# A nanobody against a HesB/YadR/YfhF-family protein

The target was a HesB/YadR/YfhF-family protein from an Actinomycetes bacterium, possibly a single domain of it.

Target sequence: MIELTEWAREIVTKSQAAAARFNPSARIRLARVGGEVRAELTDQPSAEDQVVPVGSVELYVESGLEGLLDVEEPHDRLVLRPLGSAPNARGH

The site combined a helical stretch (Ile11 to Phe22), strand residues including Ile28 and Ala39 to Leu41, and the turn and strand around Asp76. The binder was a 113-residue nanobody, numbered sequentially rather than by an antibody scheme.

Starting nanobody: QVQLVESGGGLVQPGRSLRLSCAASGYTGSFFSAAWYRQAPGKQRELVASILLLNLKQYADSVKGRFTISRDNGKNTVYLQMNSLKPEDTAVYYCNVELDAYWGQGTQVTVSS

The two are predicted to dock like this:
């Protein structure tokens, strides 16, 4: 189960819209790399990826990840926290 | 009002490097999208590179491996490092932020023997 905070949904939606403007096939994919969740653009998501709807777009997530996708300062990084966690405060 | 000021263009020989800067003023907050476009005489404007939130980057195939887009944390400044320049890179380079919302006036890059 993957859920997103309002802040994470905004970041994913804006980034997907920007990426698709120049490559309509580009998708955002999240995977755990070195203990952290990292984002990439790909035209070829894995058949085993979880497909998470975010409004009108789809986010691809590595199989086996679960939790609440939130944002952490600085640099507005995506982080994966336990389901039911309170959303982080936005500082800008 | 938001203003974008490009700098760093010029005339250089093939194989050399230039670094373009785009400084924004009058904007509160950080850009979620920034890009460099270029337009050569008689050609359509084309995307060169873009940088999004989450440090996601896109490049035109013709510049991959030679150009690098970046941004300065804490400043609204976007950079384009252009290495191994070729004559076909000659164009006016435009800075764009926030998906066409704001555009700079352009800076000329000329690569000539």

All structures and binding outcomes here were computed, and nothing was measured.

At the start, the nanobody's CDR2 made most of the contacts: Leu52 lay against the target's Ala18 and Ala19, Leu53 and Leu54 against its Ile11, and Leu56 across its strands. In CDR3, Asp100 formed a salt bridge with the target's Arg21. Each variant was compared with its parent, the best design up to that point.

## CDR2 and the surface around target Asp76

L53R with D100G gave a better predicted binder. Arg53 kept the leucine's contact with the target's Ile11 and added salt bridges to its Glu73 and Asp76. Arginine's long hydrocarbon stem and charged tip plausibly suited this boundary between nonpolar and acidic surface. The binder's Leu54 also gained a backbone hydrogen bond to Asp76 and contact with target Arg77, while Gly100 gave up the bridge to Arg21. Both mutations were carried forward, their separate contributions unknown.

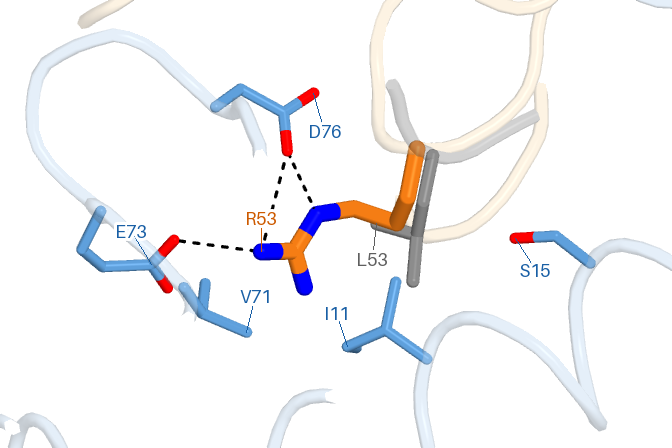
L53R near target Ile11, Glu73 and Asp76, with the old side chain gray, the new one orange and target residues blue. These views use one predicted model apiece and draw its polar contacts as dashes; the text counts only contacts that most of the models share.

With L54P and N55L, the modelled interface deteriorated sharply, and no reliable binding arrangement emerged. The parent's Leu54 had touched the target's Ile11, Ala39, Arg77 and Leu78, whereas Asn55 only grazed Asp76. Proline restricts the backbone and lacks an amide hydrogen, so it may have disrupted the loop.

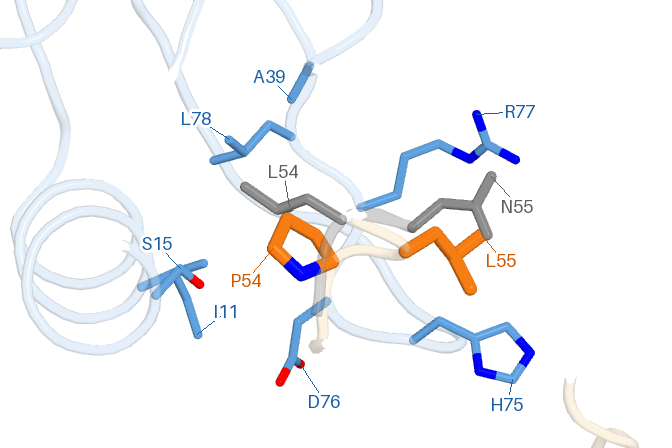
L54P and N55L beside target Ile11, Ala39, Asp76, Arg77 and Leu78.

R53S and K57T made a poorer predicted binder. Ser53 hydrogen-bonded to the target's Asp76, but lost the salt bridges and the Ile11 contact, and the backbone bond from the binder's Leu54 disappeared. Position 57 only brushed target Leu41 before and after, so the loss of arginine seemed the likelier cause.

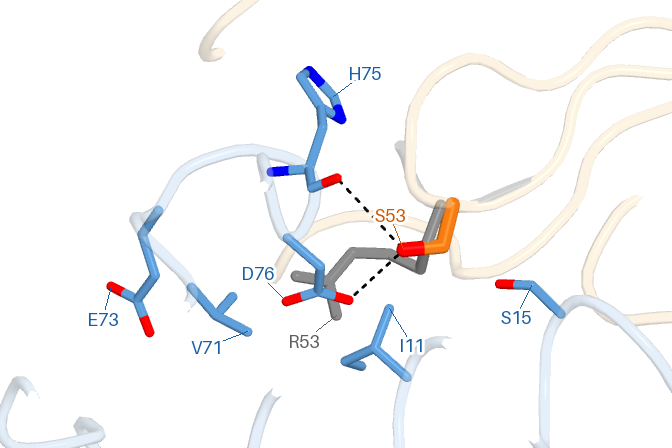
R53S with target Ile11, Glu73 and Asp76.

The L52M and L54M variant was a much poorer predicted binder. Met52 still met the target's Ala18 and Ala19, but no longer Ser15. Met54 reached target Ile28 while losing Arg77 and the backbone bond to Asp76. Both replacements were hydrophobic, suggesting that shape mattered too, with branched leucine fitting better than flexible methionine.

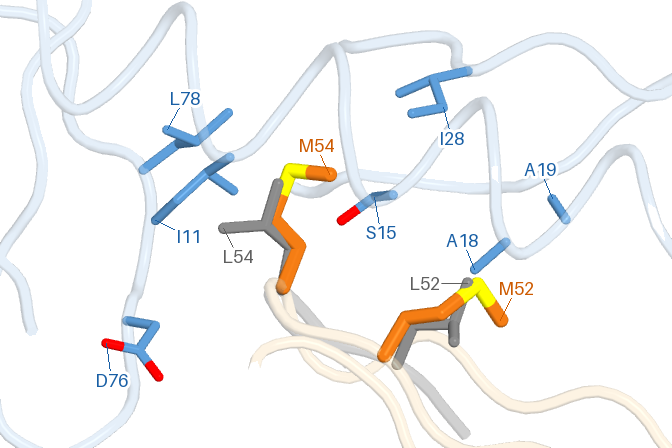
L52M and L54M among target Ile11, Ala18, Ala19, Ile28 and Leu78.

R53Y with K57I caused a large deterioration in the modelled interface. Tyr53 lay against the target's Ile11 and hydrogen-bonded to Asp76, but could form no salt bridge. The binder's Leu54 lost its backbone bond and its contact with target Arg77, and Ile57 remained marginal. A neutral hydrogen-bond donor apparently could not stand in for arginine.

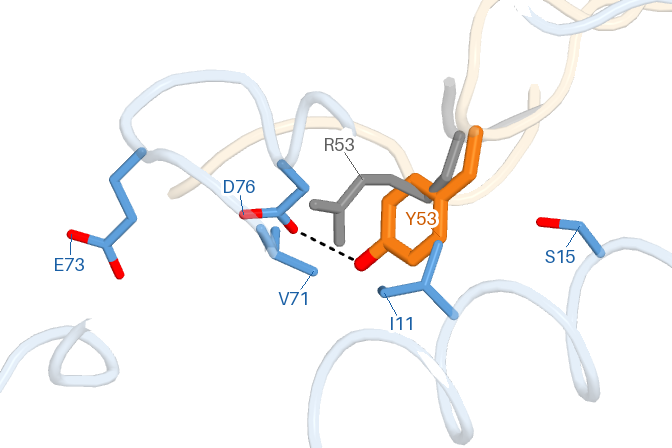
R53Y next to target Ile11, Glu73 and Asp76.

## CDR1 at the target helix, and the CDR2 loop

F32Y and N55D produced a far poorer predicted binder. Tyr32 kept the phenylalanine's contact with target Lys14, lost Ser15, and hydrogen-bonded to the backbone of the target's Glu10 and Ile11. Asp55 made no lasting contact. A negative charge near the target's Asp76 may have been unfavorable, but the contacts alone did not explain so large a drop.

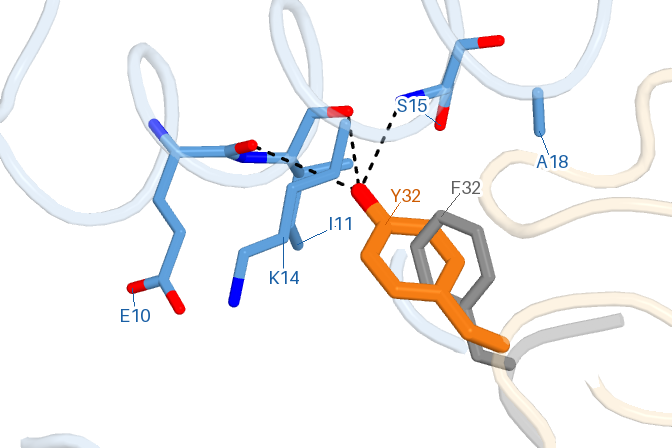
F32Y alongside target Glu10, Ile11, Lys14 and Ser15.

Combining R53N with N55R made the modelled interface deteriorate severely, leaving the nanobody's placement uncertain. Asparagine lacked the reach and charge with which Arg53 had engaged the target's Glu73 and Asp76. An arginine two positions along evidently did not compensate.

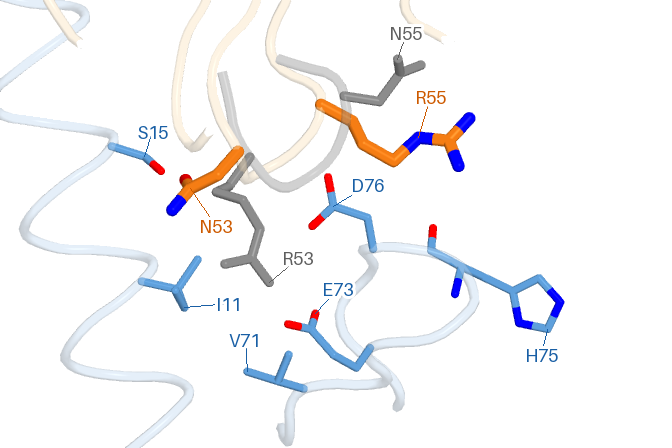
R53N and N55R overlaid on the parent's pose, near target Ile11, Glu73 and Asp76.

L52I with L54R was also a much poorer predicted binder, with no dependable model of the complex. Arg54 would have brought a charge into the largely nonpolar space Leu54 had filled, close to the target's own Arg77. Ile52, branching nearer the backbone, may also have fitted less well against target Ala18 and Ala19.

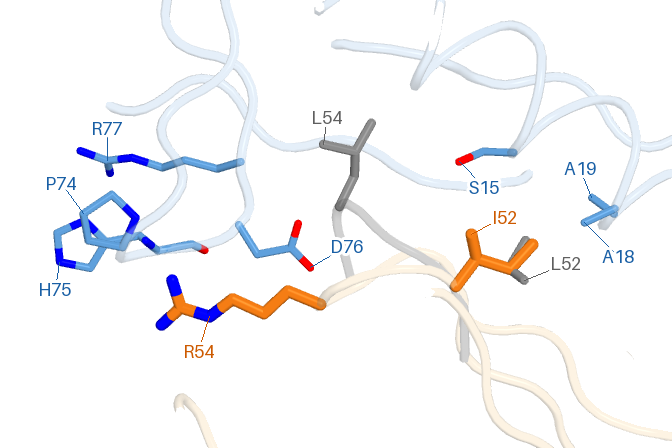
L52I and L54R laid onto the parent's pose, with target Ala18, Ala19, Asp76 and Arg77.

For R53Y with L56K, the modelled interface deteriorated greatly and the nanobody could not be placed with confidence. Besides removing the charge at position 53, this variant put lysine where Leu56 had covered the target's Ile28, Ala39, Glu40 and Leu41. Despite the glutamate, that mostly hydrophobic patch probably offered little to a charged group.

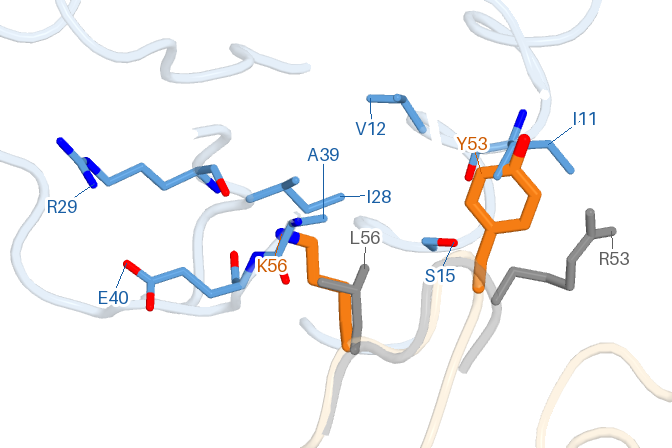
R53Y and L56K superimposed on the parent's pose, with target Ile11, Ile28, Ala39 and Glu40.

## Around target Phe22 and the binder's periphery

F32M and S50F yielded a better predicted binder. Ser50 had made no steady contact, whereas Phe50 rested against the target's Phe22 and Leu41, and the binder's Ala35 and Leu52 now met Phe22 as well. The ring plausibly filled a gap between hydrophobic surfaces. The binder's Gln58 exchanged its hydrogen bond to the backbone of target Ala19 for one to Asn23. Met32 kept contact with target Lys14 but not Ser15. Both mutations passed into the new parent.

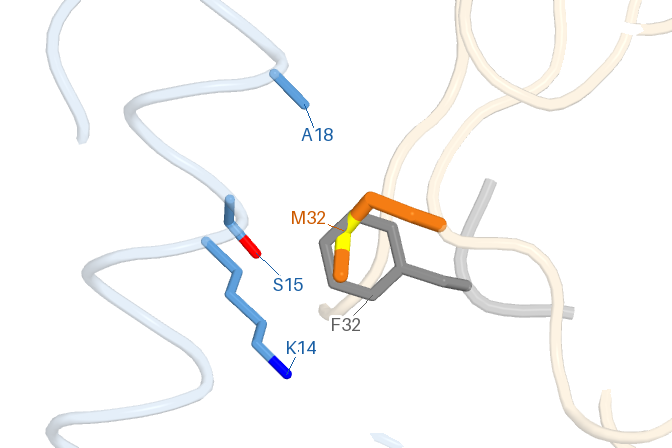
F32M beside target Lys14, Ser15 and Ala18.

The modelled interface improved with A34S and A101K, and both were retained. Neither position contacted the target steadily before or after, although a salt bridge appeared between the binder's framework Arg71 and target Asp76. Any effect was presumably indirect, and the contacts did not show how it arose.

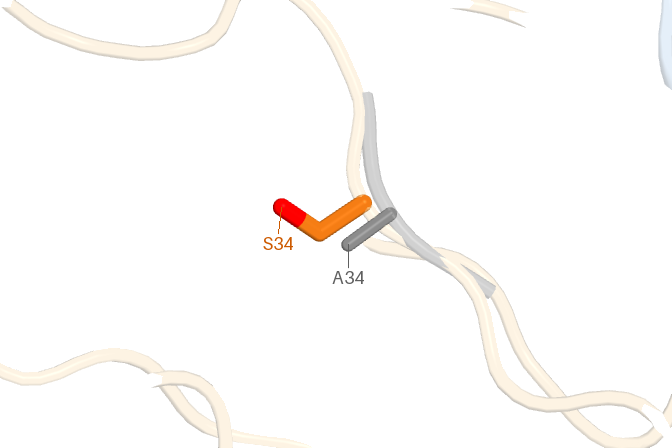
A34S, with no target residue close enough to be drawn.

## CDR2 and CDR3 across the site

R53L with K57M was a poorer predicted binder. In this parent, Arg53 formed its salt bridge with the target's Asp76 alone. Leu53 preserved the contact with target Ile11 but not that bridge, and the binder's Leu54 again lost its backbone bond and its contact with target Arg77. Met57, like the lysine, scarcely reached target Leu41.

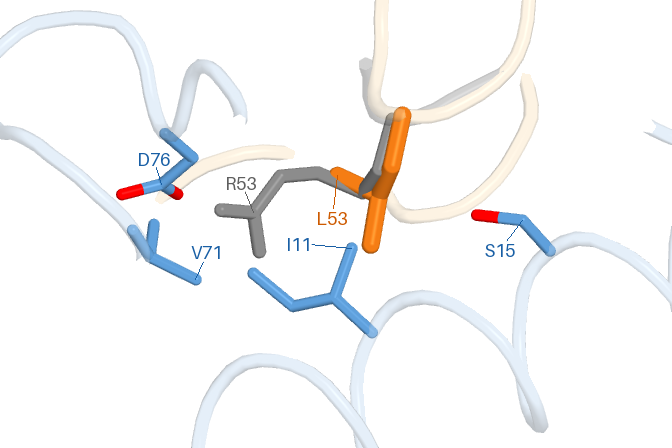
R53L near target Ile11, Ser15 and Asp76.

When R53L was paired with L99Y, the modelled interface deteriorated too. Tyr99 met the same target residues as the leucine had: Ala18, Arg21 and Phe22. Leu53 only skimmed the target's Ile11 and Ser15, and Asp76 lost its links to binder positions 53, 54 and 71. That loss, more than the tyrosine, probably accounted for the result.

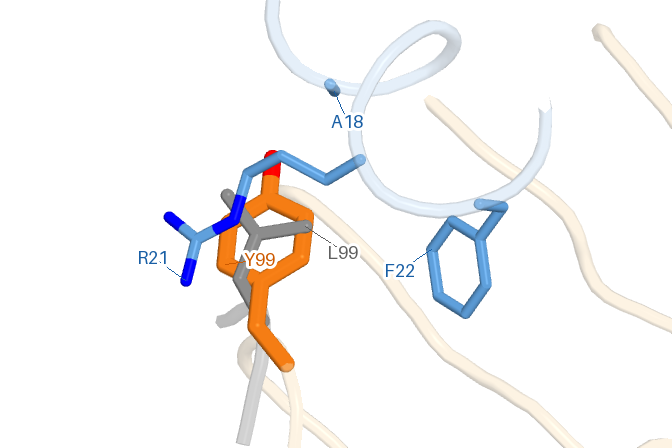
L99Y against target Ala18, Arg21 and Phe22.

F50S and K57T gave a poorer predicted binder. Ser50 touched the target's Phe22 but could not reach Leu41. The binder's Ser33, Ala35 and Leu52 all lost contact with Phe22, though its Gln58 gained one. With Thr57 still peripheral, this supported the inference that Phe50 held the surrounding cluster together.

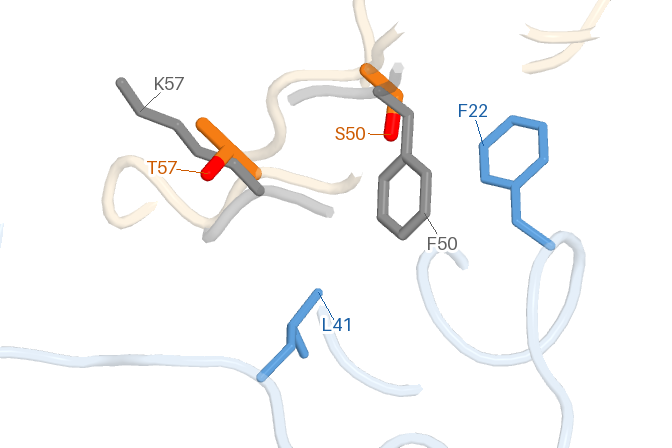
F50S and K57T with target Phe22 and Leu41.

Under L54W and L99I, the modelled interface deteriorated. Trp54 lay along the target's Ile11, Lys14 and Ser15, giving up Arg77, Leu78 and the backbone bond to Asp76, perhaps because it was too bulky for the leucine's place. The binder's Met32 lost target Lys14, and its Arg53 lost Ile11. Ile99 kept target Arg21 and Phe22 but not Ala18.

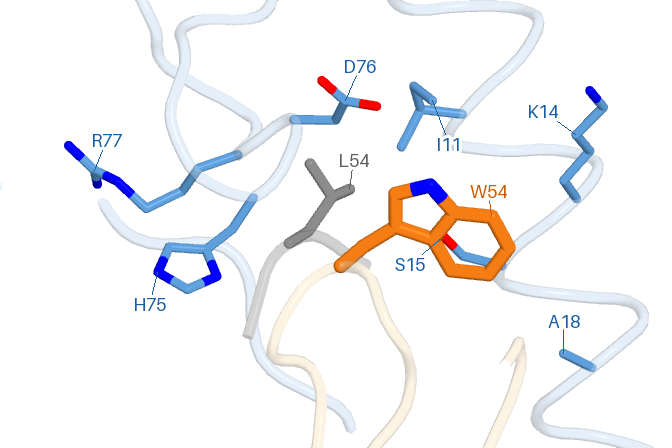
L54W amid target Ile11, Lys14, Ser15, Asp76 and Arg77.

L54S with L56Q made a far poorer predicted binder, for which no credible docked arrangement was found. The two leucines had covered the target's Ile11, Leu78, Ile28 and Leu41, and polar replacements probably removed much of that hydrophobic fit.

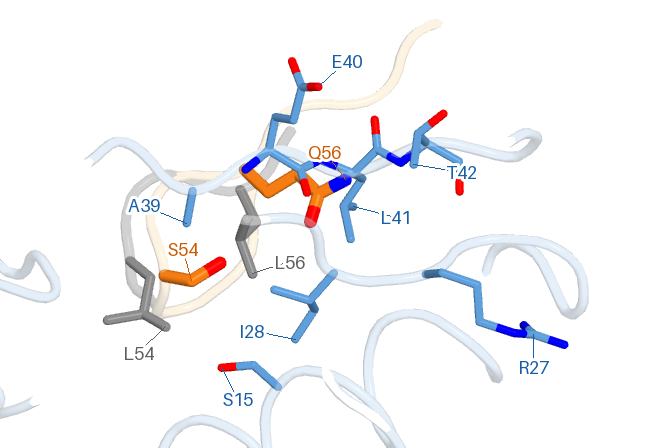
L54S and L56Q placed on the parent's pose, near target Ile28, Ala39, Glu40 and Leu41.

## The resulting interface

The best design carried F32M, A34S, S50F, L53R, D100G and A101K. It was a far better predicted binder than the starting nanobody, and its interface was modelled with confidence.

Final nanobody: QVQLVESGGGLVQPGRSLRLSCAASGYTGSFMSSAWYRQAPGKQRELVAFILRLNLKQYADSVKGRFTISRDNGKNTVYLQMNSLKPEDTAVYYCNVELGKYWGQGTQVTVSS

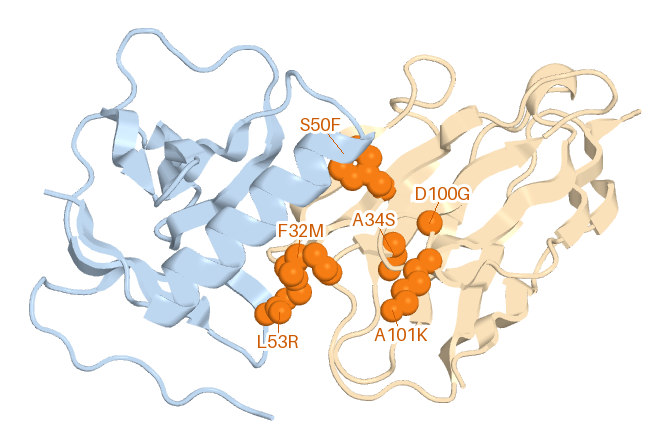
The whole final complex, with the target pale blue, the binder pale orange and side chains that differ from the start as orange spheres.

## What this target wants from a binder

Because mutations came in pairs, each single-position preference was an inference. The predictions favored a hydrophobic CDR2 with one well-placed positive charge. Arginine at binder position 53 spanned the target's Ile11 and Asp76, and every variant replacing it fared worse. Leucine was favored at 52 against the target's helix, at 54 between its Ile11 and Leu78, and at 56 across its strands. Phenylalanine at 50 joined the target's Phe22 to its Leu41, with the binder's Leu47 and Leu99 also covering Phe22. The binder's Gln58 and Arg71 supplied polar contacts around this core.

The predictions argued against polar or charged residues at 54 and 56, proline or tryptophan at 54, and even conservative hydrophobic swaps at 52 and 54. They gave no support to changing the binder's Asn55 or Lys57, although neither made much contact. The salt bridge to the target's Arg21 appeared dispensable, whereas the favored designs kept both the salt bridge and the backbone hydrogen bond to its Asp76.